Nanobody variants against Arabidopsis PMI1

This site on PLASTID MOVEMENT IMPAIRED 1 (PMI1) of Arabidopsis thaliana mixes hydrophobic side chains with charged and polar groups, spread over strands and loops. A binder has to cover the greasy parts without stripping water from polar groups that it cannot pair with. All structures and binding changes described here come from computation, and none has been checked by experiment.

Target sequence: LVRIGMQKLSCLLSVEVVAAQNLPASMNGLRLGVCVRKKETKDGAVQTMPCRVSQGSADFEETLFIKCHVYYSPANGKGSPAKFEARPFLFYLFAVDAKELEFGRHVVDLSELIQESVEKMNYEGARVRQWDMNWGLSGKAKGGELALKLGFQI

Starting nanobody (VHH) sequence: EVQLVESGGGLVQPGGSLRLSCAASGFTVSSNYFIGWVRRAPGKGEELVAQISGSGMKMSYANSVAGRFTISADISKNTAYLQMNSLRVEDTAVYYCARYSPSEFSDDYWGQGTLVTVSS

Computed backbone of the complex, before any changes:
Amino acid sequence: LVRIGMQKLSCLLSVEVVAAQNLPASMNGLRLGVCVRKKETKDGAVQTMPCRVSQGSADFEETLFIKCHVYYSPANGKGSPAKFEARPFLFYLFAVDAKELEFGRHVVDLSELIQESVEKMNYEGARVRQWDMNWGLSGKAKGGELALKLGFQI
Amino acid sequence: EVQLVESGGGLVQPGGSLRLSCAASGFTVSSNYFIGWVRRAPGKGEELVAQISGSGMKMSYANSVAGRFTISADISKNTAYLQMNSLRVEDTAVYYCARYSPSEFSDDYWGQGTLVTVSS
Repeated sequence: LVRIGMQKLSCLLSVEVVAAQNLPASMNGLRLGVCVRKKETKDGAVQTMPCRVSQGSADFEETLFIKCHVYYSPANGKGSPAKFEARPFLFYLFAVDAKELEFGRHVVDLSELIQESVEKMNYEGARVRQWDMNWGLSGKAKGGELALKLGFQI
Repeated sequence: EVQLVESGGGLVQPGGSLRLSCAASGFTVSSNYFIGWVRRAPGKGEELVAQISGSGMKMSYANSVAGRFTISADISKNTAYLQMNSLRVEDTAVYYCARYSPSEFSDDYWGQGTLVTVSS
């Protein structure tokens, strides 16, 4: 294992799924979901309940929680900072009743969020608690956007 | 045959707490299914309250209850729970337990429902 000498950090990833917005009229009436999973594994997925599109919006207003681990090498006495192993998560909108439709995929690496949080604490003494995401959609949903708020706890 | 039996509803004052139970039979709560709580308030449609994966590693909550409600599962008792704290009048509803496949989003099986009334 490439993790020799690394430590394990237990994390709770939170994903507030706010809405898919500015959707084309052709999508009204569809039931949509948002899936979040580890990029490496198919069976680690969590998803929202279906939300029907009305007037170009699917207002999920649902928060997903995922327990996971991130491995890291601790900071050393020679000034090397802690280094976190990549932990990418895949996010995508899907249509429950038309699974062939693709609306784009987005990747967020939890290790980069942790690294940013550590750096902000070190330089500003402030804890970064939330990252607002507003992602452009593709395919049939082109012109629309997916609004999310990400966070983690240790 | 798959069955879900809810219990734990009742009358409670605002700010109070209740714990709902969903006893499952005919399948194992640790399986690939999600178990969720859905509520129906008078004059309102169905609202997802909370869901949990069979592994217990993935949960979701409606924003209206996040921070107040906690879903959990006890594999040894084949039972899912909804701990409801800081209850509000708006939480008054019939609460249903449901089991469904994450890939299909069909509401495969529903319990009979349990009434929660929050009133001073």

Residues are numbered sequentially along each chain, not by an antibody scheme, and all edits are in the binder. Each trial is compared with the running best, initially the starting design, which has no reliably modelled position on the target.

Trial 1 makes F105K in CDR3, which is predicted to be tolerated. Neither the aromatic nor the positively charged version docks with confidence, so contacts cannot explain the tie. The start remains the running best.

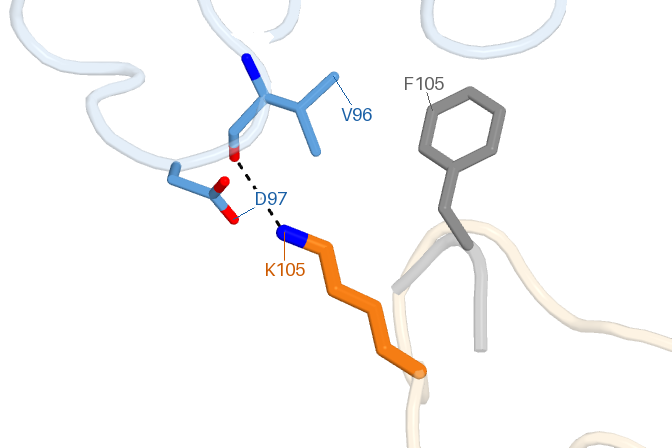
F105K near target V96 and D97, with the old binder laid onto the new pose, the old side chain gray, the new one orange and target residues blue. Only one of the repeated predictions is pictured each time, with dashes for its possible hydrogen bonds; only those that persist from model to model count as bonds in the text.

Trial 2 combines E104M and F105E, and ranks lower. The pair shifts a negative charge one place along CDR3 and trades a ring for a flexible hydrophobic chain. The pose is still too uncertain to supply a reason, and both edits are dropped.

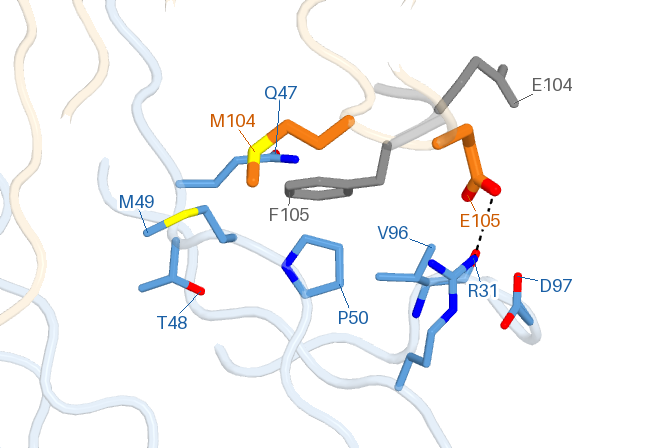
E104M and F105E near target Q47, M49, P50 and V96.

In trial 3, the CDR2 edits M57Q and M59L are disfavored by the calculation. One methionine becomes polar and the other branched, but there are again no dependable contacts to interpret. Both methionines stay.

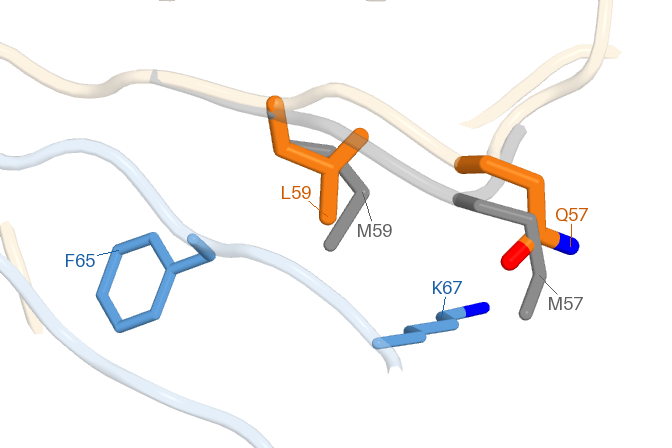
M57Q and M59L beside target F65 and K67.

Trial 4 introduces F105Q and D107F in CDR3, and the modelled interface improves. The binder now takes a definite pose, with its Q105 against target F94 and V96 and its F107 on target M49. A phenyl ring plausibly suits that methionine better than a carboxylate does, although this trial cannot divide the credit. Both edits enter the running best.

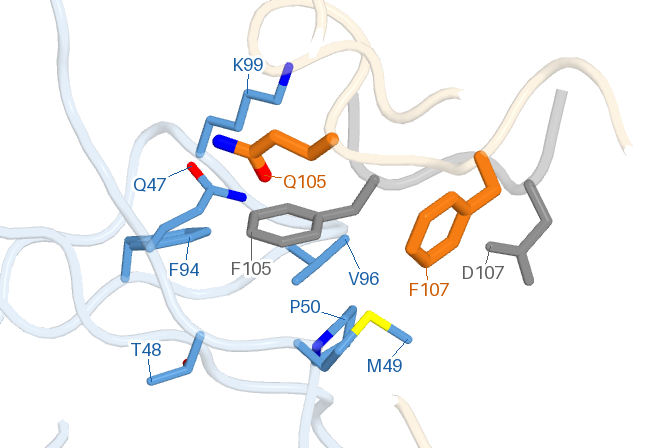
F105Q and D107F with target M49, F94 and V96.

Trial 5 pairs Y100E with Q105F and is predicted to be severely damaging. Beforehand, binder Y100 hydrogen-bonds to target Q47 and binder Q105 rests on target F94 and V96. Afterwards, the binder cannot be placed reliably. The new charge, the restored ring or both could be responsible, and neither is kept.

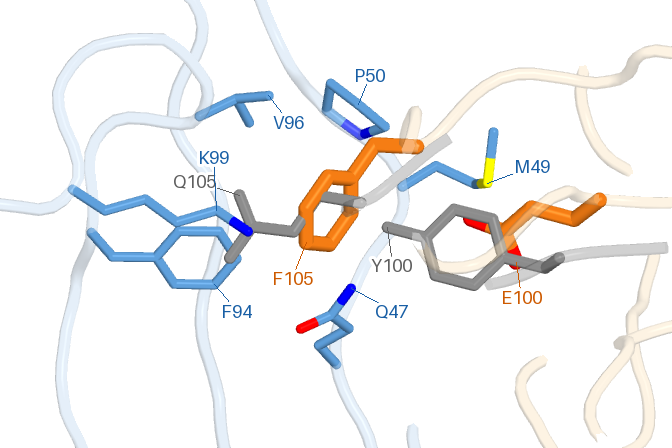
Y100E and Q105F with target Q47, M49, F94 and V96.

Trial 6, Q105G, is predicted to diminish binding. Glycine removes the side chain that meets target F94 and V96, and the pose becomes uncertain. Lost packing and a more flexible CDR3 are both plausible causes, and the running best is unchanged.

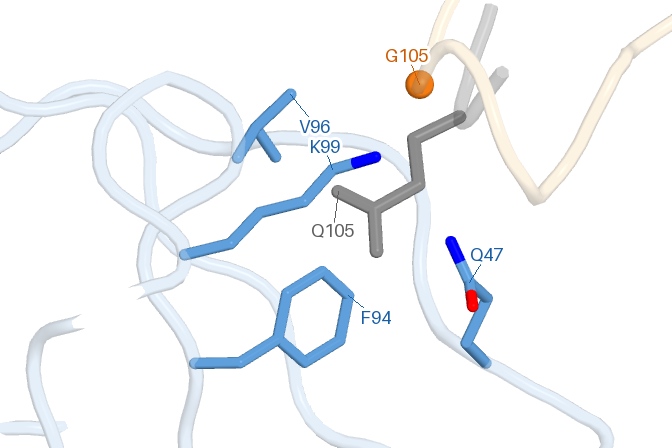
Q105G near target F94 and V96.

With Q105S, trial 7 ranks far lower, and its pose is also poorly defined. Serine is polar like glutamine but probably too short to reach target F94 and V96, which suggests that polarity alone is insufficient. The contacts do not explain why it fares worse than glycine. Binder Q105 stays.

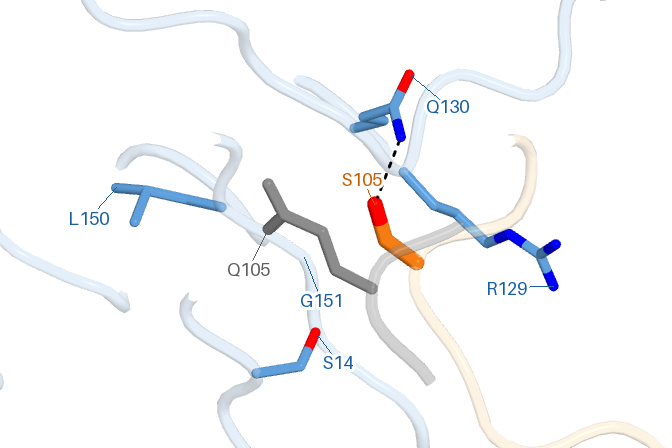
Q105S, with the old binder laid onto the new pose, near target S14, R129, Q130 and L150.

Trial 8 makes K58Q in CDR2, which is predicted to boost binding greatly. The lysine lies against target G44, A45, V46 and I66. Glutamine touches only G44 and V46 of these, but adds a hydrogen bond to the G44 backbone. A neutral amide may suit this uncharged patch better than a charge that needs water around it. The edit is carried forward.

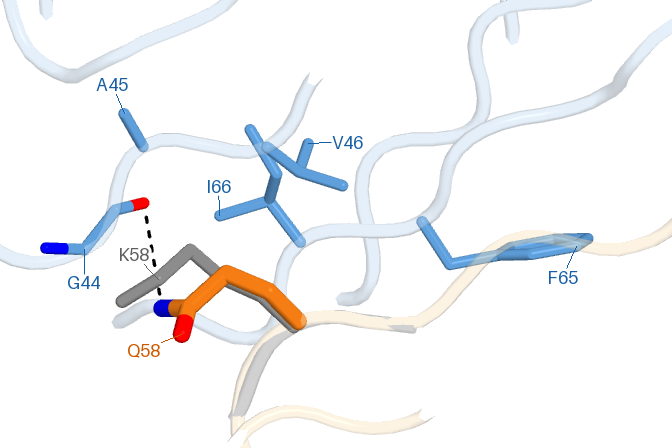
K58Q beside target G44, A45, V46 and I66.

Trial 9 joins F34L in CDR1 with M57S, and the modelled interface deteriorates sharply. Leucine fails to keep the contact that binder F34 makes with target V46. Serine preserves the backbone hydrogen bond with target K67 but no longer packs against it. Binder Q58 also loses its bond to target G44, and binder M59 its contact with target K67. New contacts with target M49 and Q47 apparently do not make up for these losses, and both edits are discarded.

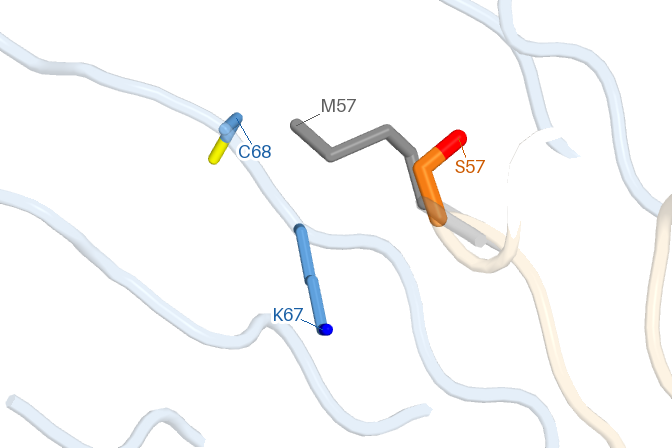
M57S beside target K67 and C68.

In trial 10, Q51L, M57Q and M59L together are strongly disfavored by the calculation. Binder L51 settles on target M49, which the glutamine only grazes. However, binder Q57 leaves target K67 for G44, giving up a backbone-to-backbone hydrogen bond, and binder L59 holds target F65 but loses K67. Binder Q58 switches its hydrogen bond from target G44 to Q47, while binder F34 comes off target V46. This looks like a costly shift of CDR2 that cannot be pinned on one edit, and none is kept.

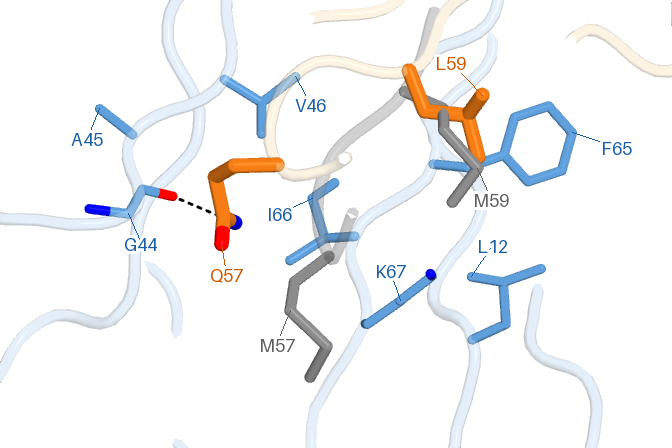
M57Q and M59L with target G44, V46, F65 and K67.

Trial 11 makes Q51R, M57W and M59F, a set predicted to be advantageous. Binder R51 forms a salt bridge with target E62, hydrogen-bonds to the backbone of target Q47 and lies against target M49. Binder W57 extends its packing from target K67 to C68 and H69. Binder F59 stays on target F65 and exchanges K67 for L12. Both aromatic residues retain their backbone hydrogen bonds, so the rings seem to add coverage without disturbing the pairing with the target strand. All three edits join the running best.

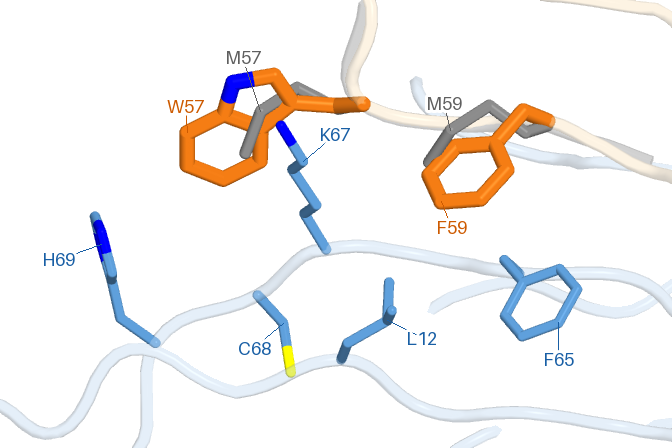
M57W and M59F with target L12, F65, K67, C68 and H69.

Trial 12, R51L with W57M, ranks about level with the running best. Leucine keeps the contact with target M49 but loses the salt bridge and hydrogen bond, and methionine holds only target K67. Binder Q58 and S60 also lose hydrogen bonds, while new ones link binder N63 to target E61 and binder Q105 to target K99. These gains may offset the losses, or binder F59 may supply much of the benefit in trial 11, though no variant isolates it. The running best keeps R51 and W57.

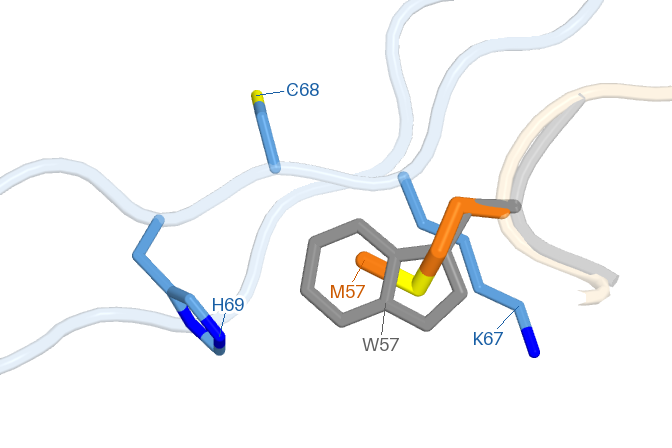
W57M beside target K67, C68 and H69.

Trial 13 combines F34M and F59K and is predicted to diminish binding severely. Methionine, like leucine before it, has no lasting hold on target V46. Lysine keeps the backbone bond with target F65 but loses the packing on target L12 and F65, a hydrophobic pair probably ill suited to a charge. Binder W57 also slips off target C68 and H69, and binder Q58 moves its hydrogen bond from target G44 to A45. The effects of the two edits cannot be separated, and both are dropped.

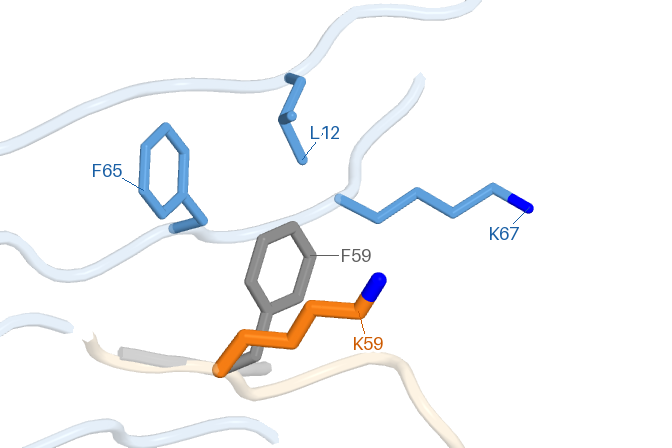
F59K with target L12, F65 and K67.

In trial 14, Q58Y ranks slightly lower. Tyrosine gives up the hydrogen bond to target G44 and the contact with target V46, but bonds to target K38 and lies against target K38, G44 and I66. The new contacts seem nearly to repay the old, so the G44 bond may be largely replaceable. Glutamine is retained.

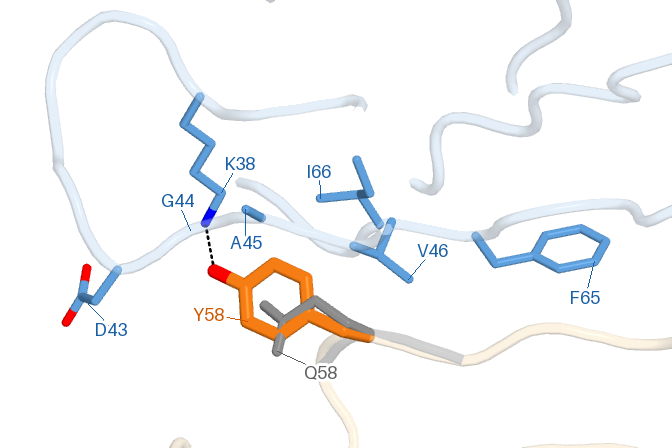
Q58Y among target K38, G44, V46 and I66.

The best design overall is that of trial 11, which ranks far higher than the start and has a confidently modelled interface. It carries Q51R, M57W, K58Q, M59F, F105Q and D107F.

Final sequence: EVQLVESGGGLVQPGGSLRLSCAASGFTVSSNYFIGWVRRAPGKGEELVARISGSGWQFSYANSVAGRFTISADISKNTAYLQMNSLRVEDTAVYYCARYSPSEQSFDYWGQGTLVTVSS

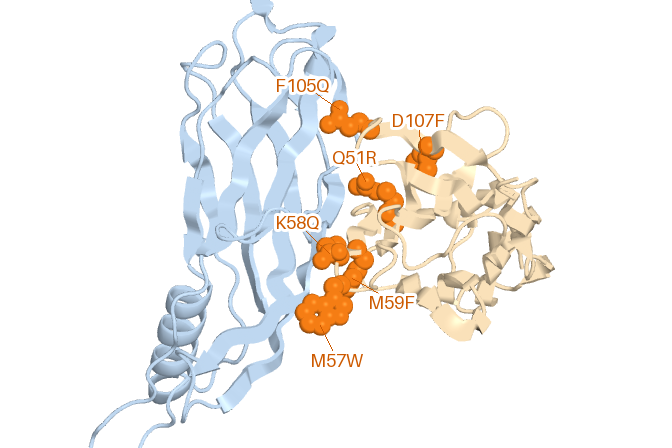
The whole final complex, with the target pale blue, the binder pale orange and the side chains that differ from the start as orange spheres.

The predictions favor a binder that pairs its backbone with the target strand, joining binder positions 57, 59, 61 and 63 to target K67, F65, T63 and E61, respectively. Along that stretch they favor a neutral hydrogen-bonding side chain at binder 58, with glutamine just ahead of tyrosine. In CDR3 they favor glutamine at 105, against target F94 and V96.

Evidence for the other positions comes from combined edits. It points to binder F59 on target L12 and F65, binder F34 on target V46, and tryptophan or methionine at binder 57 over target K67. Target M49 is covered by binder Y100, F107 and either arginine or leucine at 51, and the salt bridge from that position appears optional. The predictions argue against lysine at binder 58 and glycine or serine at 105. Less certainly, they also discourage losing the ring at binder 34, serine or glutamine at 57, lysine at 59 and glutamate at 100.